The target is a 2Fe-2S ferredoxin-type domain-containing protein from a Gammaproteobacteria bacterium.

Target sequence: MAKQQMSITVNGDLHELLVSDRQTLLDVIRDQLSLTGTKRGCTTGACGVCTINNEQGEAIFSCLTHALEWDGESITTIEGLESNGELDAMQTAFIEHGALQCGFCTPGVIMSAKAVVNKYPQPTEEQINAGMAGVLCRCTGHIKVKQAIRNDHRIRTRAHQND

Starting minibinder sequence: GVMRELRRLRRLAFREARRENYRRALRYIRRIRRLVFKNLDSPEGKEYHRLLMQTNIDMLEYLRSQ

Structure prediction before any mutation:
């Protein structure tokens, strides 16, 4: 199949790529950009391990969206959460609450959790449950993940107070 | 409303895909995605999101069968 030129900003870096209409965003992220922190899973939306954030901070299942749709757009993967050698508050919260059981599921879980707090910085239980319903897997303890999400605001606020 | 427009865009996406106008088909899918996320907070937001997901699954299956 013929490949077409597209541009995409990933983790703040602009990329010019040749892609086919049959490539998913996940294919581009993993195979062309070598950003392997975003995992391949069910490819049906059931597991959420492929989750990344769009420019607005919303959760996107990268395995269920075509790469060419994203021409001219910006995304953030798990690799883009660390800034200037410092972990994002959500990454820190996961570590502090022991929400890291398995490296396969954790990137997608973190990116989904980021989408929750990007929308609701101090989310209610219902907002956490709704945002995480399709992504929590058996490898990661659901209780610990929710504790990390609740603590994100406190960790983010703590960091500003140390300035 | 929003669901009527989503269904219209889906019909157009698959019409273009059957005509082998794949880039244009994917532009319709991008419009579906943007409309869904613009309206995600509405009471019908989950239904809109399910339509987007099913549309992506169906189009991926279609393109891979070609």
């Amino acid at each position: 199949m013929a490949k077409q030129q597209m541009s995409i900003t990933v983790n703040g870096d602009l990329h010019e790529l040749l892609v086919s209409d049959r490539q998913t965003l996940l294919d581009v992220i993993r195979d062309q950009l070598s950003l392997t922190g975003t995992k391949r899973g069910c490819t049906t939306g059931a597991c959420g391990v492929c989750t990344i954030n769009n420019e607005q901070g919303e959760a996107i299942f990268s395995c269920l969206t075509h790469a060419l749709e994203w021409d001219g757009e910006s995304i953030t993967t798990i690799e883009g959460l660390e800034s200037n050698g410092e972990l994002d508050a959500m990454q820190t919260a996961f570590i502090e609450h022991g929400a890291l059981q398995c490296g396969f599921c954790t990137p997608g879980v973190i990116m989904s959790a980021k989408a929750v707090v990007n929308k609701y910085p101090q989310p209610t239980e219902e907002q956490i449950n709704a945002g995480m319903a399709g992504v929590l897997c058996r490898c990661t303890g659901h209780i610990k993940v929710k504790q990390a999400i609740r603590n994100d605001h406190r960790i983010r606020t703590r960091a500003h107070q140390n300035d | 409303g929003v669901m009527r427009e989503l269904r219209r865009l889906r019909r157009l996406a698959f019409r273009e895909a059957r005509r082998e106008n794949y880039r244009r088909a994917l532009r319709y899918i991008r419009r579906i995605r943007r409309l869904v996320f613009k309206n995600l907070d509405s009471p019908e937001g989950k239904e809109y999101h399910r339509l987007l997901m099913q549309t992506n699954i169906d189009m991926l299956e279609y393109l891979r069968s070609q």

All structures and binding effects described here are computed predictions, not measurements.

The first mutant carries Arg23→His in helix 2 of the binder, where the arginine packs against and hydrogen-bonds to target Gln4 and forms a salt bridge with target Asp71. The modelled interface deteriorates, so the starting design remains the parent sequence. Histidine only grazes Gln4 and loses the salt bridge. Being shorter and mostly uncharged, it probably lacks both the reach and the charge that this site rewards.

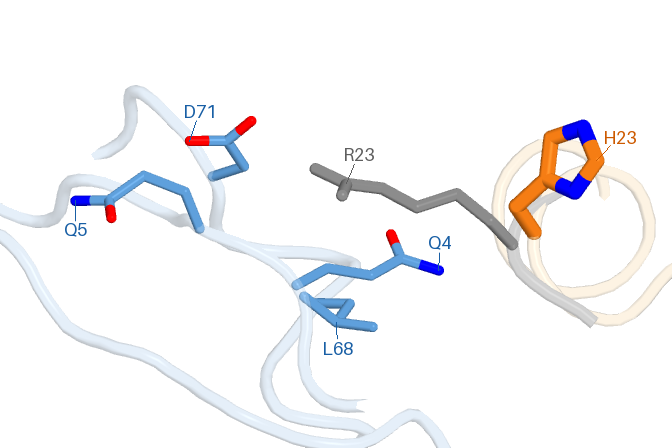
Binder Arg23→His beside target Gln4 and Asp71, with the old side chain in gray, the new one in orange and target residues in blue. Only one of the repeated predictions is pictured each time, with dashes for its possible hydrogen bonds; the text goes by what most predictions agree on, which may be fewer bonds.

Farther along helix 2, Phe37→Leu replaces a binder ring that rests on target Glu58 and Ile60. This mutant underperforms badly in silico and is dropped. It cannot be placed on the target with confidence, so there are no new contacts to inspect. Since leucine is also hydrophobic, the likely lesson is that the size or flat shape of the ring matters too.

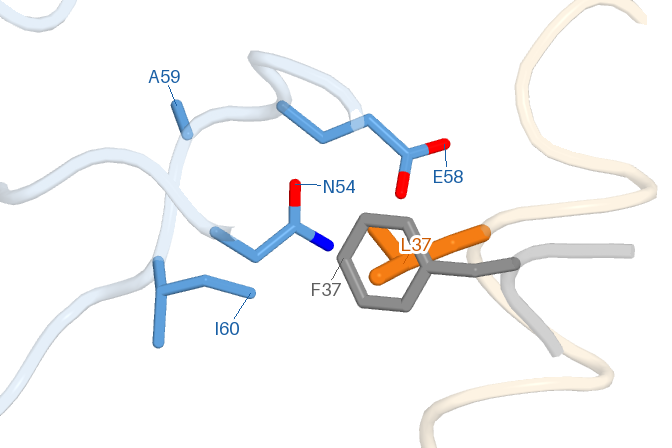
Binder Phe37→Leu with target Glu58, Ala59 and Ile60.

Leu26→Phe changes a helix 2 residue that lies against target His66 and Leu68. The modelled interface improves, and this mutant becomes the parent sequence. The ring keeps those partners and also reaches target Asp21 and Glu69, which suggests that it covers surface the leucine leaves unused.

Other binder residues adjust as well. Arg30 gains a hydrogen bond to the backbone of target Glu69 and a salt bridge with target Glu73, and Leu63 now meets target His66. Meanwhile, binder Met53 and Leu60 lose their packing with target Leu64 and Thr24, respectively. Some of the benefit may therefore arise away from the substituted position.

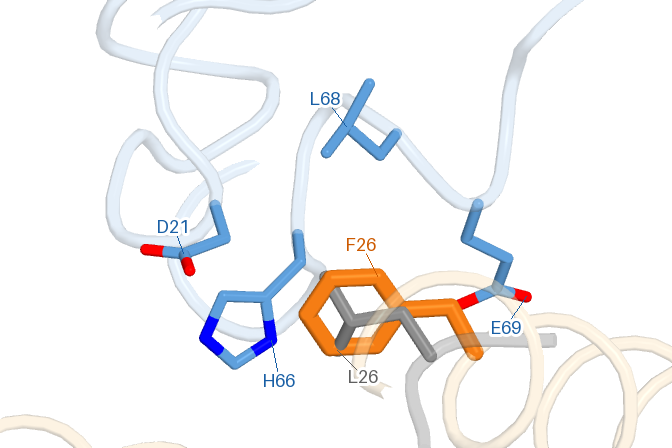
Binder Leu26→Phe among target Asp21, His66, Leu68 and Glu69.

In a binder loop, Asp41→Phe replaces a carboxylate that forms a salt bridge with target Lys119 and a hydrogen bond with target Tyr120. The mutant underperforms the parent sequence in silico. Phenylalanine packs against both residues and target Ala130, while binder Met53 regains target Leu64. The added nonpolar contact apparently does not repay the loss of the polar interactions.

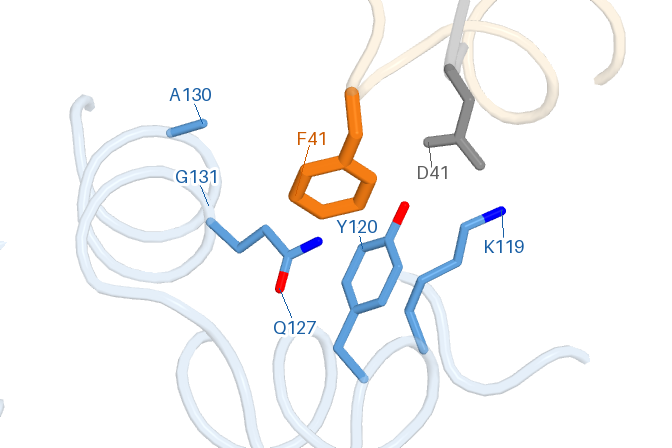
Binder Asp41→Phe near target Lys119, Tyr120 and Ala130.

In helix 3, the binder's Met59 leans on target His66, and the next substitution is Met59→His. The modelled interface deteriorates sharply, and no reliable arrangement of the complex emerges. Methionine is flexible and largely nonpolar, so it may conform to the target's histidine in a way that a rigid, polar ring cannot.

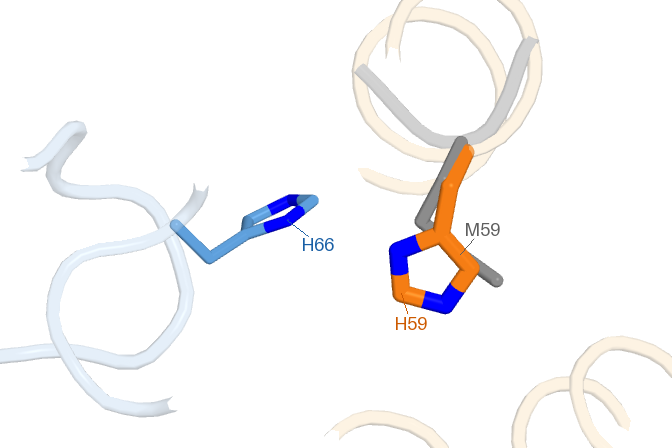
Binder Met59→His next to target His66.

Phe37→Lys puts a positive charge in place of the binder ring that contacts target Glu58 and Ile60. In silico, this mutant underperforms by a wide margin, with no dependable placement on the target. Lysine could in principle pair with the glutamate, but a thin, flexible chain is probably a poor replacement for a broad packing surface.

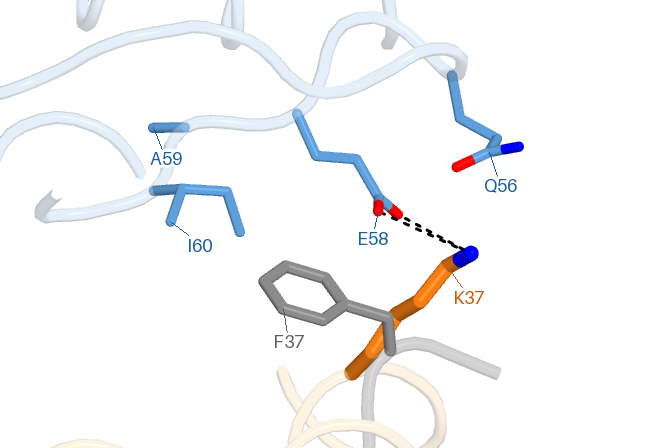
Binder Phe37→Lys with target Gln56, Glu58 and Ile60.

Tyr22→Arg alters the early part of binder helix 2, where the tyrosine lies against target Asp21. The modelled interface deteriorates, even though arginine keeps that packing and adds a salt bridge to the aspartate. Elsewhere, binder His49 and Met53 gain contact with target Phe61 and Leu64, respectively, binder Leu60 moves from target Leu64 to Thr24, and binder Leu63 leaves target His66. An exposed salt bridge may be worth less than the ring, although these mixed changes do not establish a cause.

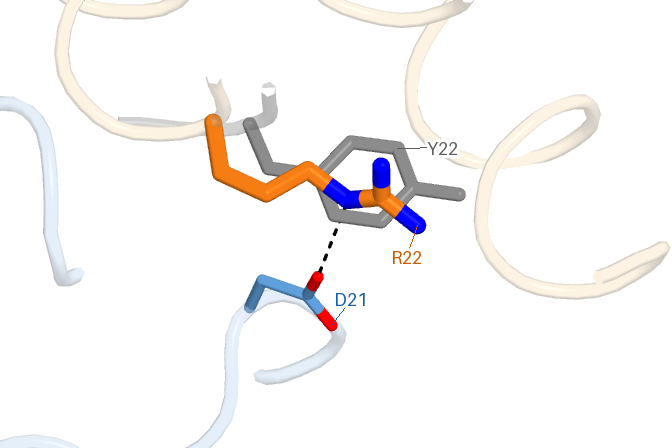
Binder Tyr22→Arg beside target Asp21.

The binder's Arg33, in helix 2, pairs with target Glu69 and packs against target Trp70. With Arg33→Ser, the mutant underperforms severely in silico, and its position on the target becomes uncertain. Serine offers neither a positive charge nor a long chain to lay against tryptophan, so it presumably gives up both roles at once.

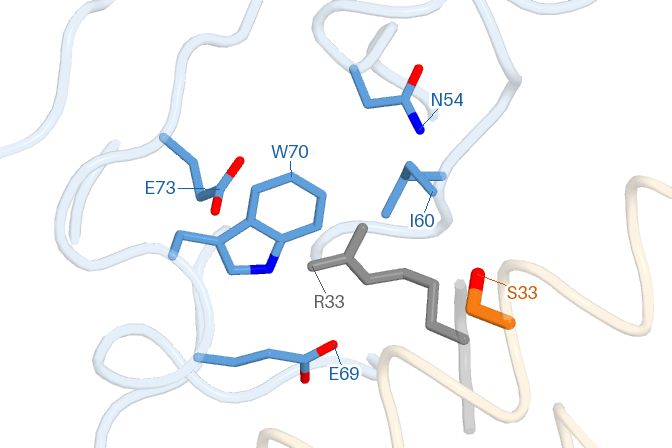
Binder Arg33→Ser with target Glu69, Trp70 and Glu73.

Leu60→Asp affects a helix 3 side chain that sits against target Leu64 and His66. The result is a large deterioration of the modelled interface. Aspartate retains only a faint contact with His66. A carboxylate is costly to remove from water, which likely makes it a poor fit for a patch suited to nonpolar packing.

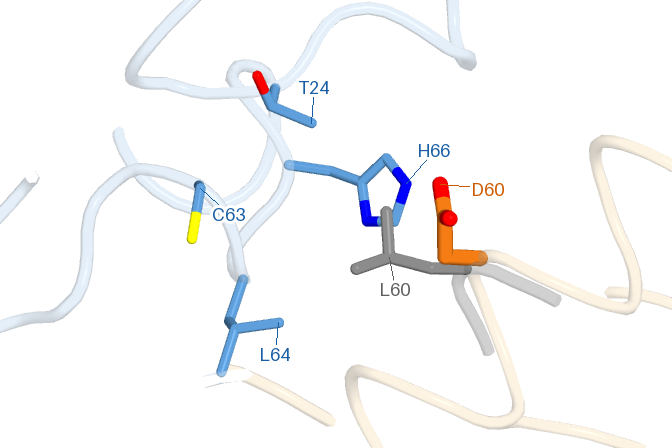
Binder Leu60→Asp near target Thr24, Leu64 and His66.

Back in the binder loop, Asp41→Leu exchanges the partner of target Lys119 and Tyr120 for a nonpolar residue of similar size. This mutant underperforms in silico. Leucine touches both residues but cannot supply the salt bridge or hydrogen bond. Binder Phe26 also loses target Asp21, and binder Arg30 loses its hydrogen bond to the backbone of target Asp71. Together with the phenylalanine result, this suggests that position 41 depends on polar complementarity.

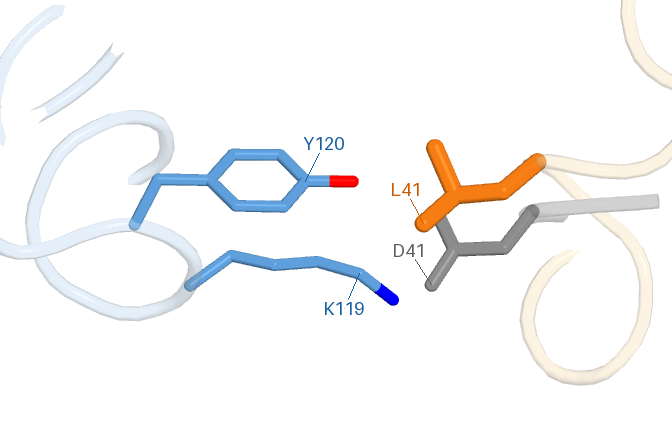
Binder Asp41→Leu beside target Lys119 and Tyr120.

Arg30→Pro falls in the middle of binder helix 2. The arginine hydrogen-bonds to the backbones of target Glu69 and Asp71, rests against Glu69 and forms a salt bridge with target Glu73. The modelled interface deteriorates greatly. Proline scarcely reaches Glu69, and although binder Ile29 picks up contact there, binder Arg34 loses its own bridge to Glu73. Proline also lacks the backbone NH used in helical hydrogen bonding, so distortion may compound the loss of the side chain.

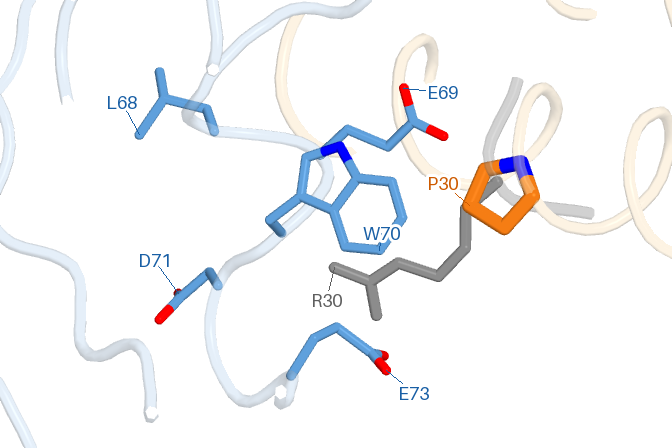
Binder Arg30→Pro with target Glu69, Asp71 and Glu73.

In helix 3, Asn56→Phe enlarges a binder residue that lies against target Leu64. The mutant underperforms heavily in silico and yields no trustworthy model of the complex. A neighboring leucine does not guarantee room for a large hydrophobic group, and the ring may simply be too bulky here.

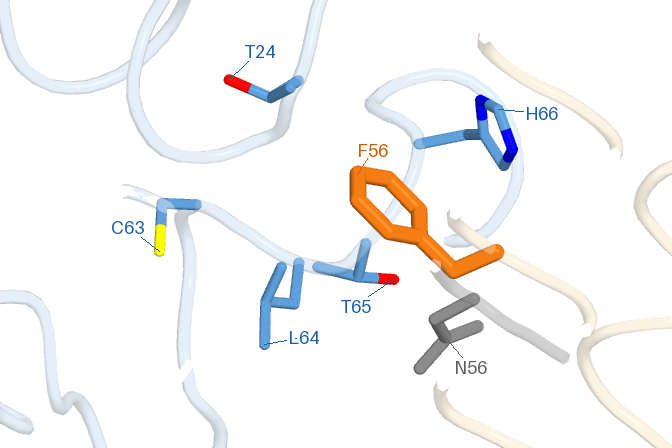
Binder Asn56→Phe near target Leu64, Thr65 and His66.

Phe37→Ala reduces the binder side chain on target Glu58 and Ile60 to a methyl group. Here the modelled interface deteriorates steeply. Alanine makes only glancing contact with target Glu58 and Lys119, and binder Arg30 loses its hydrogen bond to the backbone of target Asp71. The loss of packing on Ile60 supports the idea that the ring is an anchor.

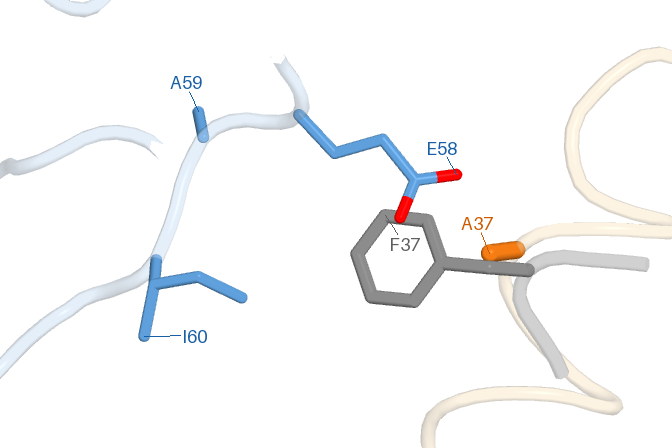
Binder Phe37→Ala with target Glu58, Ala59 and Ile60.

Phe26→Ala applies the same truncation to the binder ring spanning target Asp21, His66, Leu68 and Glu69. The mutant underperforms in silico, so phenylalanine stays. Alanine reaches only Leu68, while binder Leu60 gains target Thr24 and binder Leu63 loses target His66. Both alanine and leucine fall short of phenylalanine, consistent with a site that rewards broad coverage.

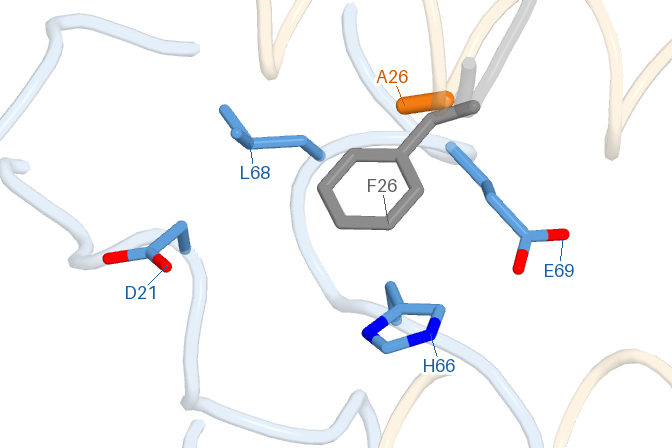
Binder Phe26→Ala among target Asp21, His66, Leu68 and Glu69.

Arg34→Lys swaps one basic residue for another in binder helix 2, at a salt bridge with target Glu73. This mutant outperforms the parent sequence in silico and replaces it, carrying Phe26 and Lys34 forward. Lysine makes the same salt bridge, so the contacts do not explain the gain.

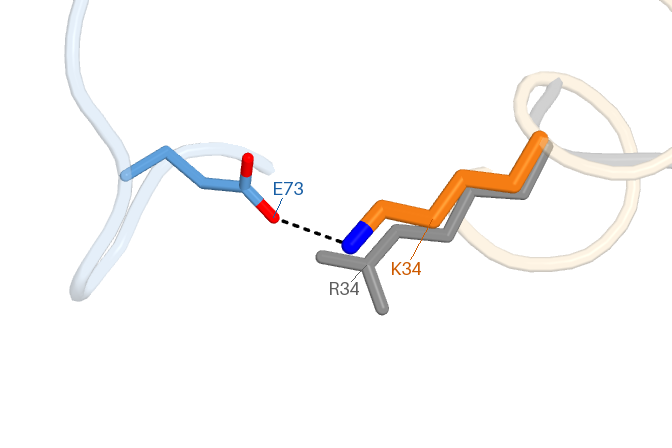
Binder Arg34→Lys next to target Glu73.

Phe37→Tyr adds a hydroxyl to the binder ring that packs against target Glu58 and Ile60. The modelled interface deteriorates. Tyrosine preserves the packing and hydrogen-bonds to the backbone of target Ala59, while binder Met53 and Leu60 gain target Leu64 and Thr24, respectively. Partly burying the hydroxyl may cost more than its hydrogen bond returns. The setback is milder than with leucine, lysine or alanine, which fits a preference for an aromatic ring.

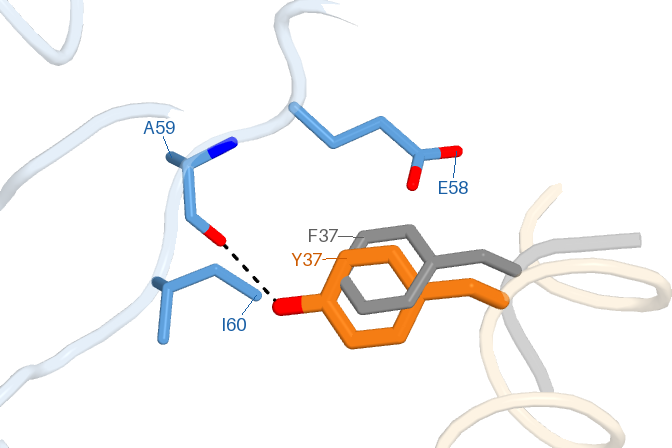
Binder Phe37→Tyr with target Glu58, Ala59 and Ile60.

Met59→Leu introduces a branched side chain where the binder's methionine touches target His66. In silico, the mutant underperforms by a large margin. Leucine still contacts His66, and binder Met53 and Leu60 again gain target Leu64 and Thr24, but binder Phe26 loses target Glu69. These shifts hardly account for so large an effect. Since histidine also fares poorly, methionine's unbranched, flexible shape may be what matters.

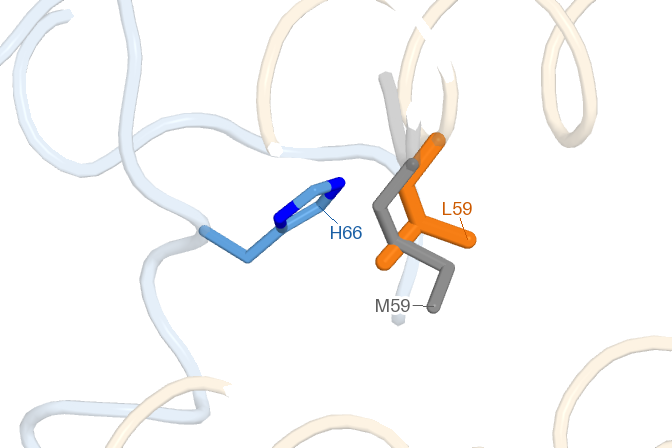
Binder Met59→Leu next to target His66.

Ile29→Lys changes a helix 2 residue that only brushes target Glu69. The modelled interface improves, and Lys29 joins Phe26 and Lys34 in the parent sequence. The lysine forms a salt bridge with Glu69. It probably helps because it turns a marginal contact into a charge pair without sacrificing any established interaction.

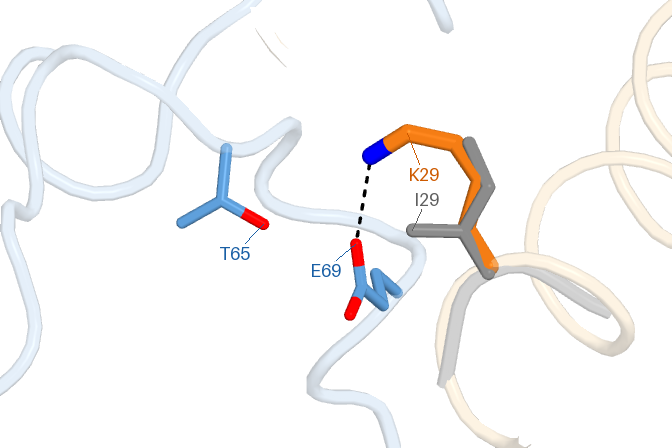
Binder Ile29→Lys near target Thr65 and Glu69.

Arg30→Ile replaces the binder arginine that packs against target Glu69, hydrogen-bonds to the backbones of target Glu69 and Asp71, and pairs with target Glu73. The mutant underperforms in silico and is not kept. Isoleucine retains only the packing. Binder Lys29 gains a hydrogen bond to target His66 and packing against Glu69, and binder Ile57 reaches target Thr44, but binder Arg33 loses a salt bridge with Glu73. The new contacts seem unable to replace arginine's polar network. That proline does worse still is consistent with an additional cost to the helix.

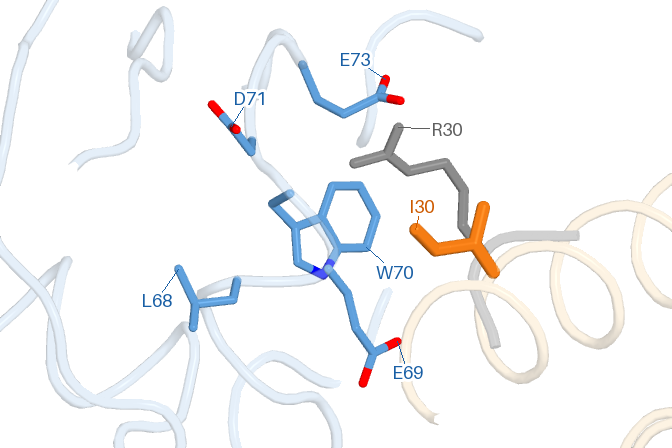
Binder Arg30→Ile with target Glu69, Asp71 and Glu73.

The best design overall carries Leu26→Phe + Ile29→Lys + Arg34→Lys. It far outperforms the starting design in silico, and its interface is predicted with confidence.

Final sequence: GVMRELRRLRRLAFREARRENYRRAFRYKRRIRKLVFKNLDSPEGKEYHRLLMQTNIDMLEYLRSQ

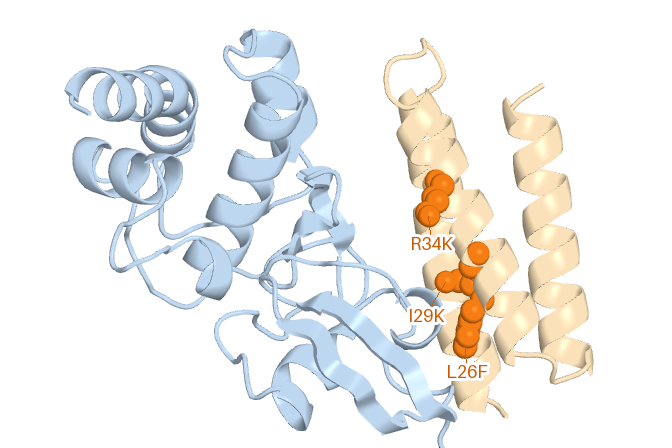
The whole final complex, with the target in pale blue, the binder in pale orange and the substituted binder side chains Phe26, Lys29 and Lys34 as orange spheres.

The predictions favor a binder whose helix 2 combines aromatic packing with long, positively charged side chains. Phenylalanine is the preferred residue among those tried at binder position 26, over target His66 and Leu68, and at position 37, against target Glu58 and Ile60. Binder Arg23, Lys29, Arg30 and Arg33 complement the acidic patch formed by target Glu69, Asp71 and Glu73. Lysine is also favored over arginine at position 34, although its salt bridge is not among the final model's main contacts.

Elsewhere on the binder, the models favor tyrosine at 22 against target Asp21, and aspartate at 41 facing target Lys119 and Tyr120. Helix 3 appears to need a close fit around target Leu64 and His66, with a compact asparagine at 56, a flexible methionine at 59 and a nonpolar leucine at 60.

The predictions argue against shrinking either phenylalanine, removing the arginines that face the acidic patch, or placing proline within helix 2. They also disfavor a hydrophobic residue at 41, a bulky ring at 56 and a negative charge at 60. Even conservative substitutions at 37 and 59 are costly in the models, and an added salt bridge or hydrogen bond is best judged against what the old side chain already provides.